# Mutating a nanobody against a Peribacillus HTH domain-containing protein

The target is an HTH domain-containing protein from Peribacillus, or possibly one domain of it.

Target sequence: MGLLVIGIPSTDANERVSAITQALNNEFGIPVETISLFSNLESEDIKKFMKENDSLSIEKRYKLAVTVLFLHYICK

Starting nanobody, numbered sequentially along the chain: QVQLVETGGGLVQPGGSLRLSCTASGFTLSGDTVTWYRQAPGKQRELVAVIIGDGGLTNYTDSVRGRFTISRDNTKNMVYLQMNSLKPEDTAVYYCNVSFRSSWGQGTQVTVSS

Here is the predicted structure of the unmutated complex.
């Protein structure tokens, strides 16, 4: 089962991206500000997305997904 | 006692260089994400540079990109911030932190002035 669901605007994909984002923050100690820096998204947008998985445009969601998948791979 | 201690600050002329050190005691930095922040008088603390993991993945805020370099030496349990081409707007107290710390150290003062 692949872990990569990039660029797909679906509820399952959003939930997976949100889970990885939360794991970076909660399990690997990566602050939202760092995710913001790597993704070029505002920290408040990332925080909102983690609470409301449909709150980012598809372009922003793609940026976030690529960033968190990469950071998660590096942190393992 | 678990601590992160910042050293290496000072007074320097514009265009000059300084190397800051972040030293961990009581725990090992290996594998941790370490971030340098700075806070100028009257301003909010801002992220400057980050190094993620032992592989050396780094990033920088736009205002310092190309001038500052973050690096880590796990054999010495240290993280460095090499600051080149310093400008007056770099004047601040600089802090290092790992994501799990709940409190800030005293930091190290960097002053860039003619």
């Amino acid at each position: 089962m692949g872990l990569l669901v990039i660029g797909i605007p679906s509820t399952d994909a959003n939930e997976r991206v949100s889970a990885i984002t939360q794991a970076l923050n909660n399990e690997f100690g990566i602050p939202v500000e760092t995710i913001s820096l790597f993704s070029n998204l505002e920290s408040e947008d990332i925080k909102k997305f983690m609470k409301e998985n449909d709150s980012l445009s598809i372009e922003k969601r793609y940026k976030l997904a690529v960033t968190v998948l990469f950071l998660h791979y590096i942190c393992k | 006692q678990v601590q992160l201690v910042e050293t290496g600050g000072g007074l320097v002329q514009p265009g000059g260089s300084l190397r800051l050190s972040c030293t961990a005691s009581g725990f090992t930095l290996s594998g941790d994400t370490v971030t340098w922040y700075r806070q100028a008088p009257g301003k909010q603390r801002e992220l400057v540079a980050v190094i993620i993991g032992d592989g050396g993945l780094t990033n920088y805020t736009d205002s310092v990109r190309g001038r500052f370099t973050i690096s880590r030496d796990n054999t010495k349990n240290m993280v460095y911030l090499q600051m080149n081409s310093l400008k007056p707007e770099d004047t601040a107290v600089y802090y290092c932190n790992v994501s799990f710390r709940s409190s800030w150290g005293q930091g190290t003062q960097v002053t860039v002035s003619s």

Every structure and effect on binding here comes from a model's prediction and assessment of the interface, not from measurement.

## Trial 1: L57W + S99I

L57W + S99I is computed to be unfavorable relative to the starting design, which remains the template, meaning the best design so far. The binder's L57, in CDR2, rests against target F38 and F70, while S99, in CDR3, hydrogen-bonds to the backbone of target G29. The variant cannot be placed reliably on the target. Both new side chains are bulkier, so crowding at either site is plausible.

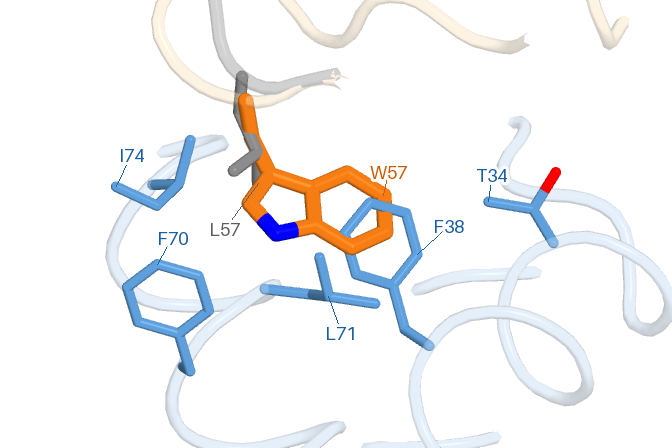
L57W overlaid on the template's pose, with the old side chain gray, the new one orange, and target T34, F38, F70, L71 and I74 blue. In every panel, a dashed line is a polar contact in that particular model; some don't hold up in repeat predictions, and the text doesn't count them.

## Trial 2: S99G

S99G is computed to be favorable and enters the template. Glycine gives up the serine's hydrogen bond and only grazes target G29, so the contacts do not explain the gain. A smaller, more flexible residue may let CDR3 settle more comfortably beside this target loop.

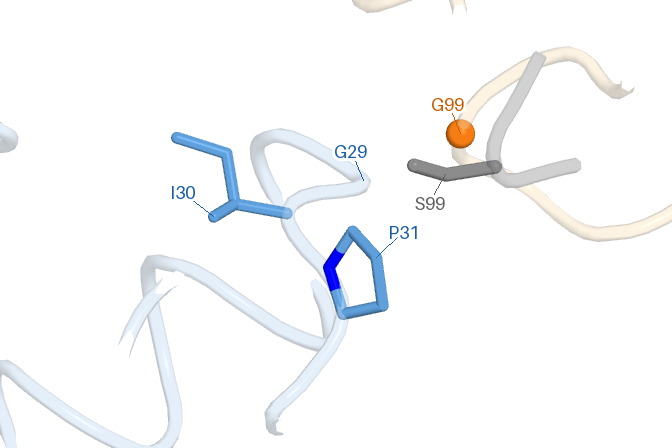
S99G beside target G29, I30 and P31.

## Trial 3: L57Y

L57Y is computed to be about neutral, so the template keeps leucine. Tyrosine retains target F70 but exchanges F38 for I74. Elsewhere, binder I52 gains target I74 and C75, while binder F100 loses its packing against target G29. These gains and losses may roughly cancel.

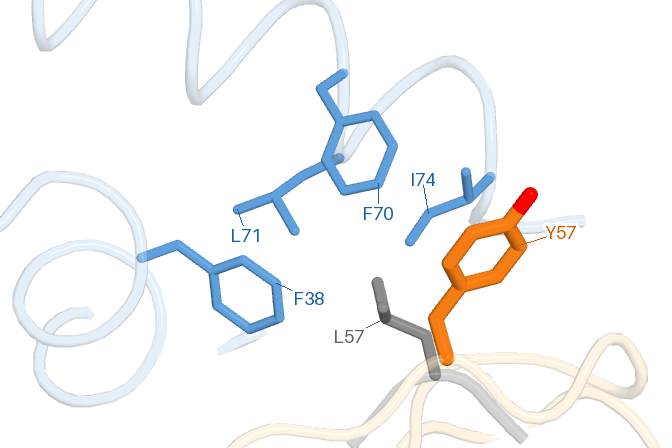
L57Y with target F38, F70, L71 and I74.

## Trial 4: T33V

In CDR1, T33V is computed to be unfavorable and is dropped. Threonine only brushes target F28, G29 and I30, whereas valine packs against I30. The two side chains are similar in size, with a methyl replacing a hydroxyl, so polarity may be useful next to the backbone of this loop.

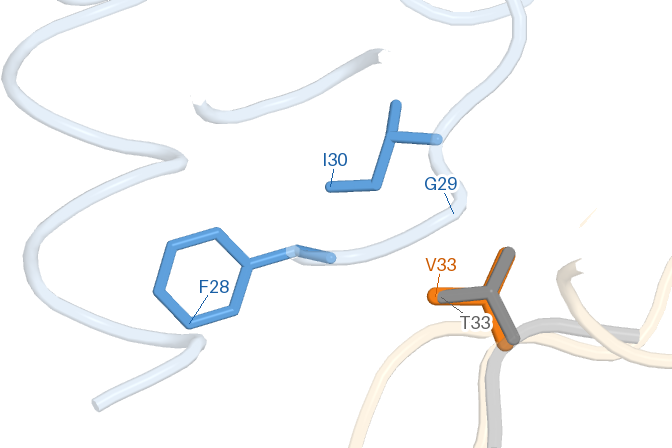
T33V next to target F28, G29 and I30.

## Trial 5: T33M

T33M is computed to be strongly unfavorable, and threonine stays. Its light touch on target F28, G29 and I30 gives way to a complex with no dependable arrangement. The longer methionine may not fit beside the loop, although there are no reliable new contacts to confirm this.

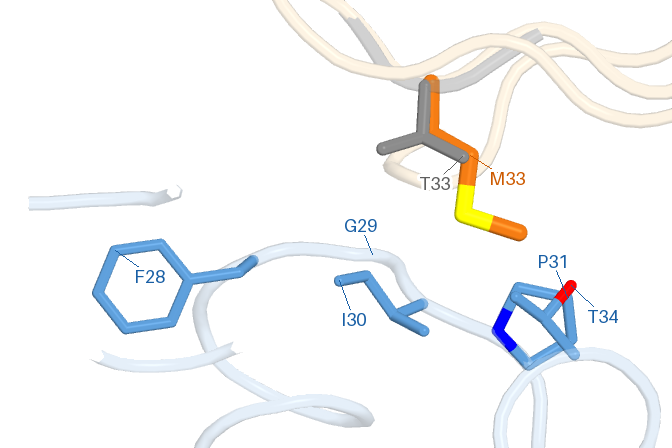
T33M overlaid on the template's pose, with target F28, G29, I30, P31 and T34.

## Trial 6: F100N

The CDR3 mutation F100N is computed to be favorable and is carried forward. Phenylalanine lies against target E27, F28 and G29. Asparagine keeps only G29 from that set but adds a hydrogen bond to the backbone of target N25. This suggests that an amide, able to pair with backbone groups, suits the site better than a broad hydrophobic ring.

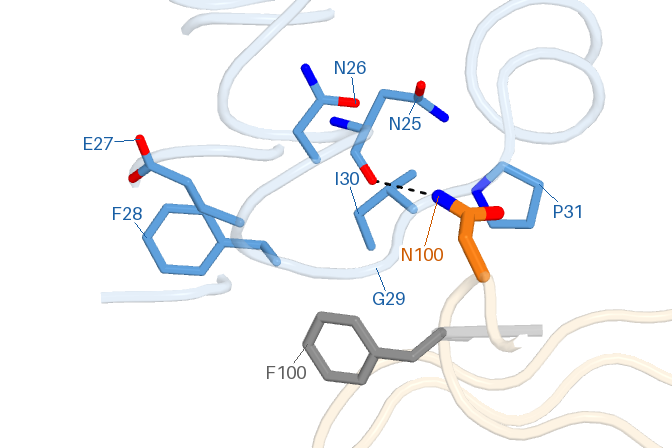
F100N along the target stretch from N25 to P31.

## Trial 7: T33N + N59V

Together, T33N + N59V is computed to be unfavorable, leaving the template unchanged. Binder N33 keeps the contact with target I30 and adds a hydrogen bond to the F28 backbone. In CDR2, V59 keeps target L37 and F38 and adds T34, while the binder's framework residue L47 gains target P31. These added contacts do not explain the decline, and neither mutation can be singled out.

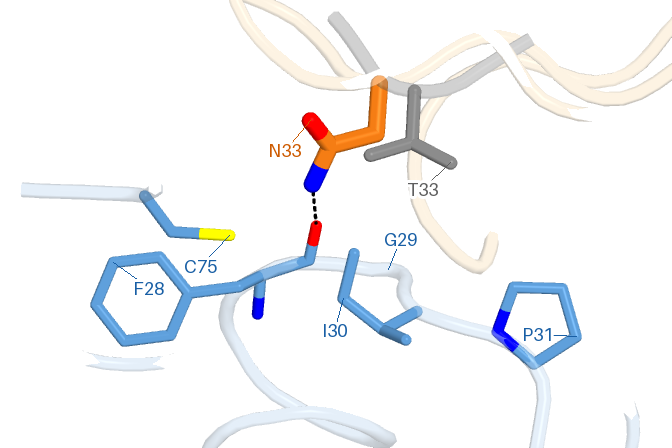
T33N with target F28, G29, I30, P31 and C75.

## Trial 8: I52F

I52F, in CDR2, is computed to be unfavorable and is not kept. Isoleucine touches target I30 and F38, and phenylalanine extends that reach to T34, L71, I74 and C75. An aromatic ring is chemically reasonable on such a largely hydrophobic surface, so the difficulty may be shape. Accommodating the ring could strain the surrounding fit even as it touches more residues.

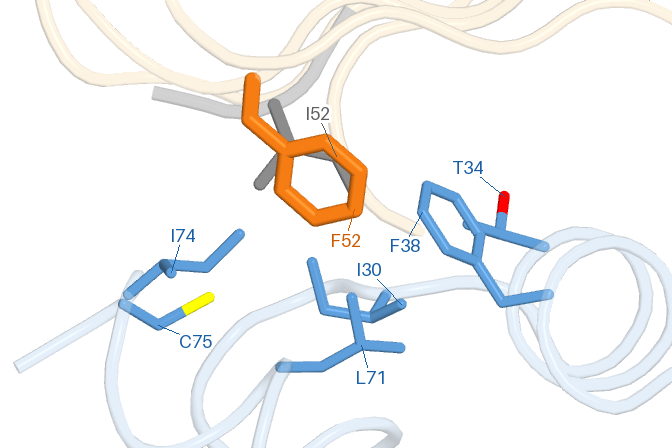
I52F among target I30, T34, F38, L71, I74 and C75.

## Trial 9: T35W

The CDR1 mutation T35W is computed to be highly unfavorable, so the template retains T35. This threonine makes only glancing contact with target P31, and with tryptophan the nanobody has no well-defined position on the target. A light contact need not mean spare room, and the large indole probably exceeds the space available.

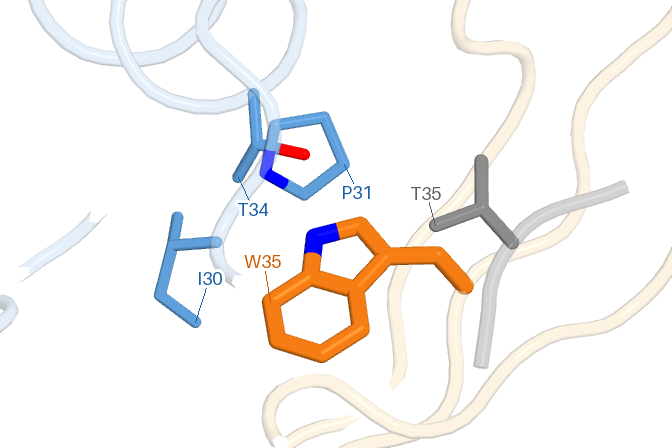
T35W near target I30, P31 and T34.

## Trial 10: D54S + L57Y

D54S + L57Y is computed to be favorable, and both CDR2 mutations join the template. D54 has no stable target partner, whereas S54 hydrogen-bonds to the backbone of target K76, through its own backbone as well as its side chain. Y57 keeps leucine's contacts with target F38 and F70 and adds I74, and binder I52 gains target I74 and C75.

K76 ends the modelled target chain, and a small neutral hydroxyl may approach that terminus more easily than a negative carboxylate. The neutral result for L57Y in trial 3 hints that serine matters, but the template has since changed and the mutations may cooperate.

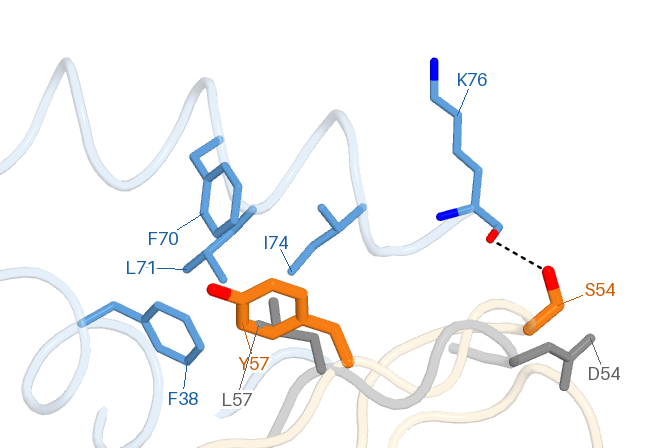
D54S + L57Y with target F38, F70, L71, I74 and K76.

## Trial 11: T33H + V50L

T33H + V50L is computed to be very unfavorable, and both are discarded. In the template, binder T33 meets target I30, and V50 in CDR2 meets target T34. The variant yields no trustworthy pose. Both mutations add bulk where contact already exists, so overfilling is a reasonable guess, but either could be responsible.

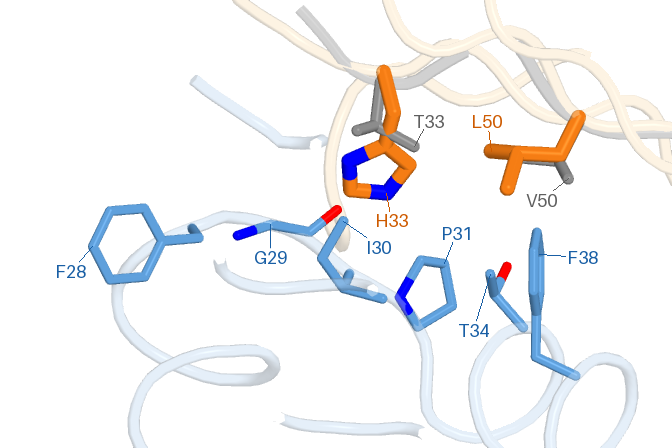
T33H + V50L overlaid on the template's pose, with target F28, G29, I30, P31, T34 and F38.

## Trial 12: N59M

N59M is computed to be unfavorable, and asparagine remains. Both side chains lie against target L37 and F38, so the contacts offer no explanation. Although methionine matches the hydrophobic character of these helical residues, its extra length and flexibility bring it no new partner.

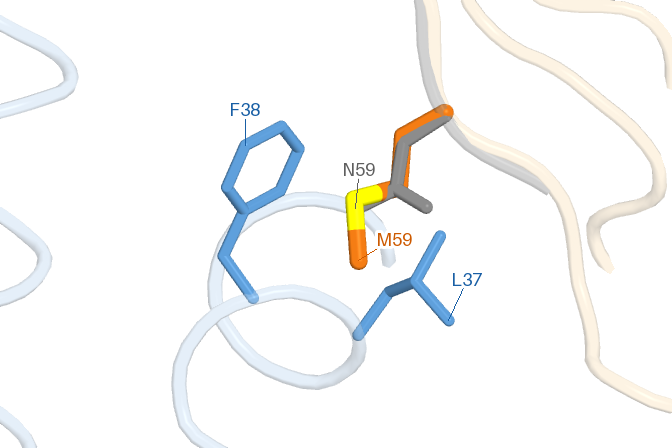
N59M against target L37 and F38.

## Trial 13: N59W

At the same position, N59W is computed to be strongly unfavorable and is also dropped. Where asparagine sits against target L37 and F38, tryptophan leaves the placement of the whole nanobody uncertain. Taken with methionine, this suggests a site that tolerates added size poorly.

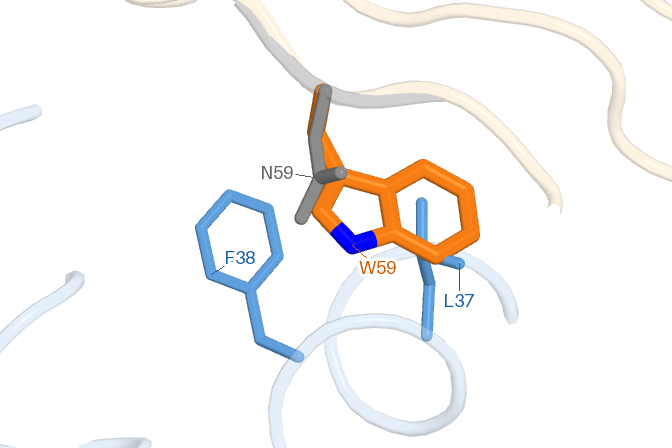
N59W overlaid on the template's pose, with target L37 and F38.

## Trial 14: D32Q

D32Q, in CDR1, is computed to be favorable and becomes part of the template. Neither residue makes a persistent contact with the target, so no direct interaction accounts for the result. Removing a negative charge could alter longer-range electrostatics or the shape of CDR1, but both ideas are conjecture.

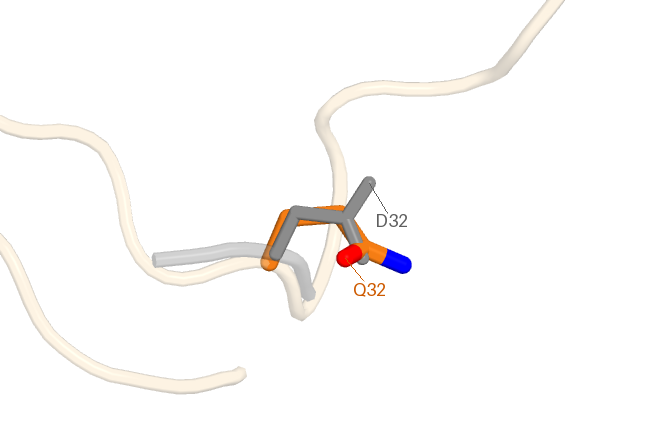
D32Q, with no target residue near enough to be drawn.

## Trial 15: G53E + Y57L

G53E + Y57L is computed to be unfavorable by a wide margin, and the template stands. Binder G53 skims target I74, C75 and K76, whereas glutamate presses against C75. L57 keeps tyrosine's partners, target F38, F70 and I74. Nearby, binder I52 loses target I74 and C75, and S54 loses a hydrogen bond to the target's K76 backbone.

A charged side chain in place of glycine may push CDR2 away from the end of the helix. However, the lost I52 contacts appeared alongside Y57 in trials 3 and 10, so the return to leucine may also contribute.

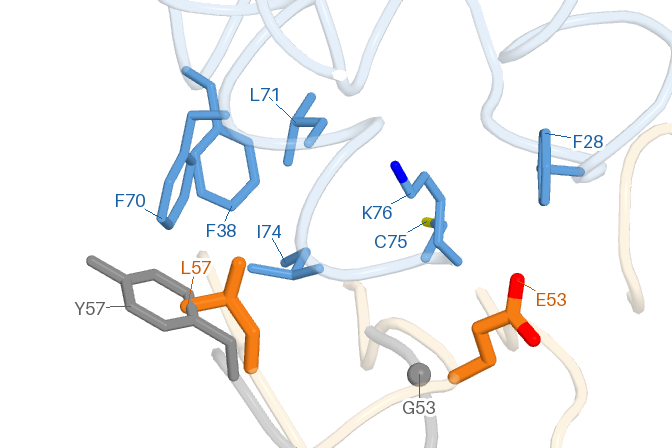
G53E + Y57L with target F28, F38, F70, L71, I74, C75 and K76.

## Trial 16: N100G

N100G is computed to be unfavorable and is not adopted. In the current template, N100 hydrogen-bonds to the backbones of target N25 and I30. Glycine loses these bonds and scarcely reaches target G29. Unlike neighboring binder position 99, this position appears to benefit from a polar side chain.

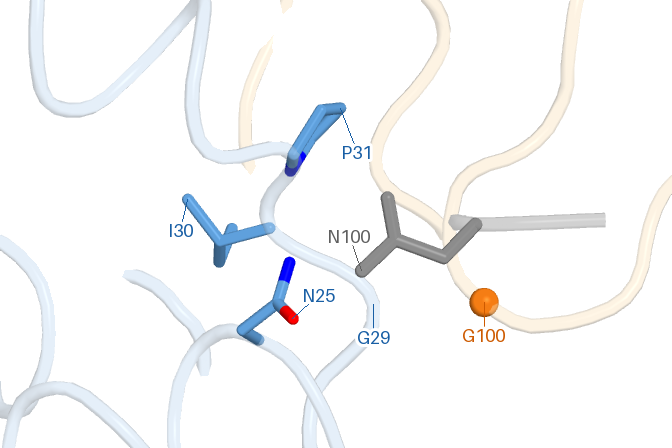
N100G beside target N25, G29, I30 and P31.

## Trial 17: S54Q

The effect of S54Q is computed to be unfavorable, so serine is retained. Its hydrogen bonds to the backbone of target K76 disappear, and glutamine, like the original aspartate, finds no lasting contact. Polarity alone seems insufficient here. Serine's short reach probably lets the two backbones come close enough to pair.

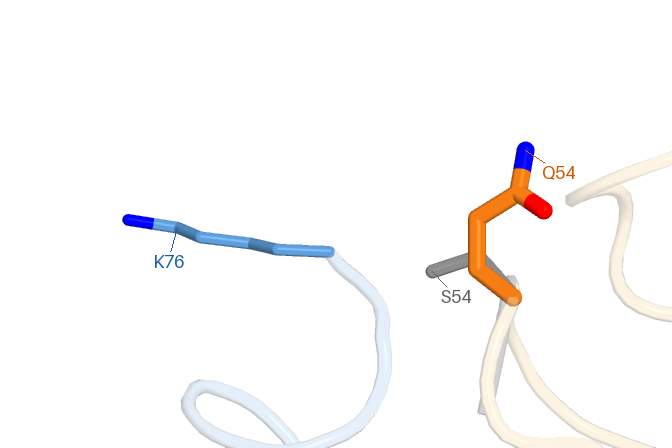
S54Q near target K76.

## Trial 18: N100F

The reversion N100F is computed to be unfavorable, and the template keeps asparagine. Phenylalanine cannot replace the amide's hydrogen bonds to the backbones of target N25 and I30, and it only brushes G29. This agrees with trial 6 and shows that the preference survives the intervening CDR1 and CDR2 mutations.

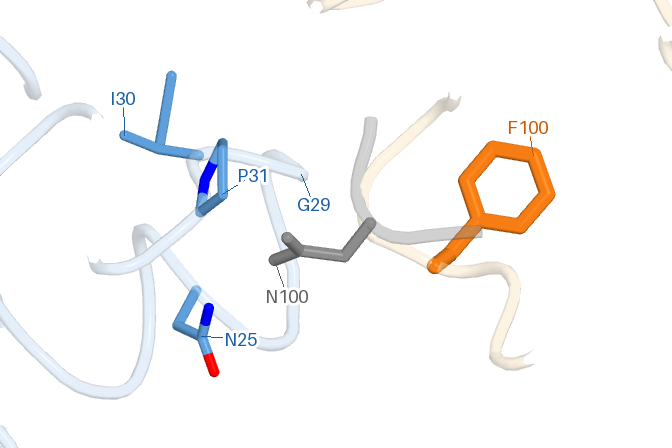
N100F with target N25, G29, I30 and P31.

## The best design and what the target wants

The best design is the template established in trial 14, carrying D32Q + D54S + L57Y + S99G + F100N. It is computed to be far more favorable than the starting nanobody, with moderate confidence in its predicted interface.

Final sequence: QVQLVETGGGLVQPGGSLRLSCTASGFTLSGQTVTWYRQAPGKQRELVAVIIGSGGYTNYTDSVRGRFTISRDNTKNMVYLQMNSLKPEDTAVYYCNVGNRSSWGQGTQVTVSS

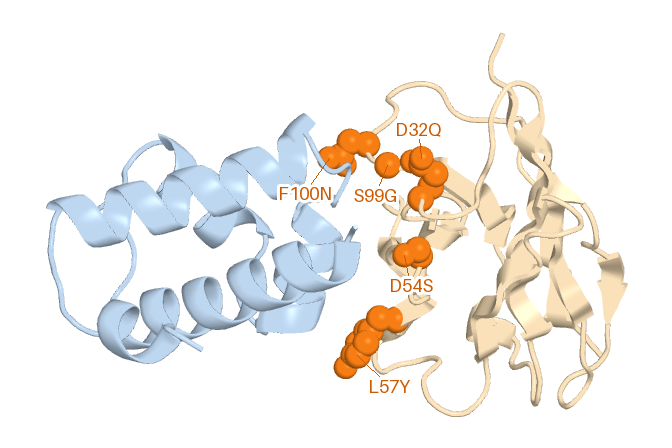
The whole final complex, with the target pale blue, the binder pale orange, and side chains that differ from the start as orange spheres.

The predictions favor a binder that covers the target's helical surface with closely fitted side chains, mostly from CDR2. Isoleucine at binder position 52 meets target F38, I74 and C75, and tyrosine at 57 meets F38, F70 and I74. A compact asparagine at 59 lies against target L37 and F38. Binder V50 covers target T34, and framework L47 rests on target E33 and T34.

Around that patch, they favor short polar side chains that hydrogen-bond to the target's backbone: serine at binder position 54 for target K76, and asparagine at 100 for target N25 and I30. They also prefer threonine at binder position 33, beside target I30, along with glycine over serine at 99 and glutamine over aspartate at 32, although contacts explain neither of the last two.

The main thing to avoid is added bulk at binder positions 33, 35, 52 and 59, or a longer side chain at 54. Enlarging positions 50, 53 and 99, or placing tryptophan at 57, is also suspect, though that evidence comes only from paired mutations. Touching more target residues does not by itself improve predicted binding, which appears to depend more on side chains that fit the space and place their polar groups within reach of the target's backbone.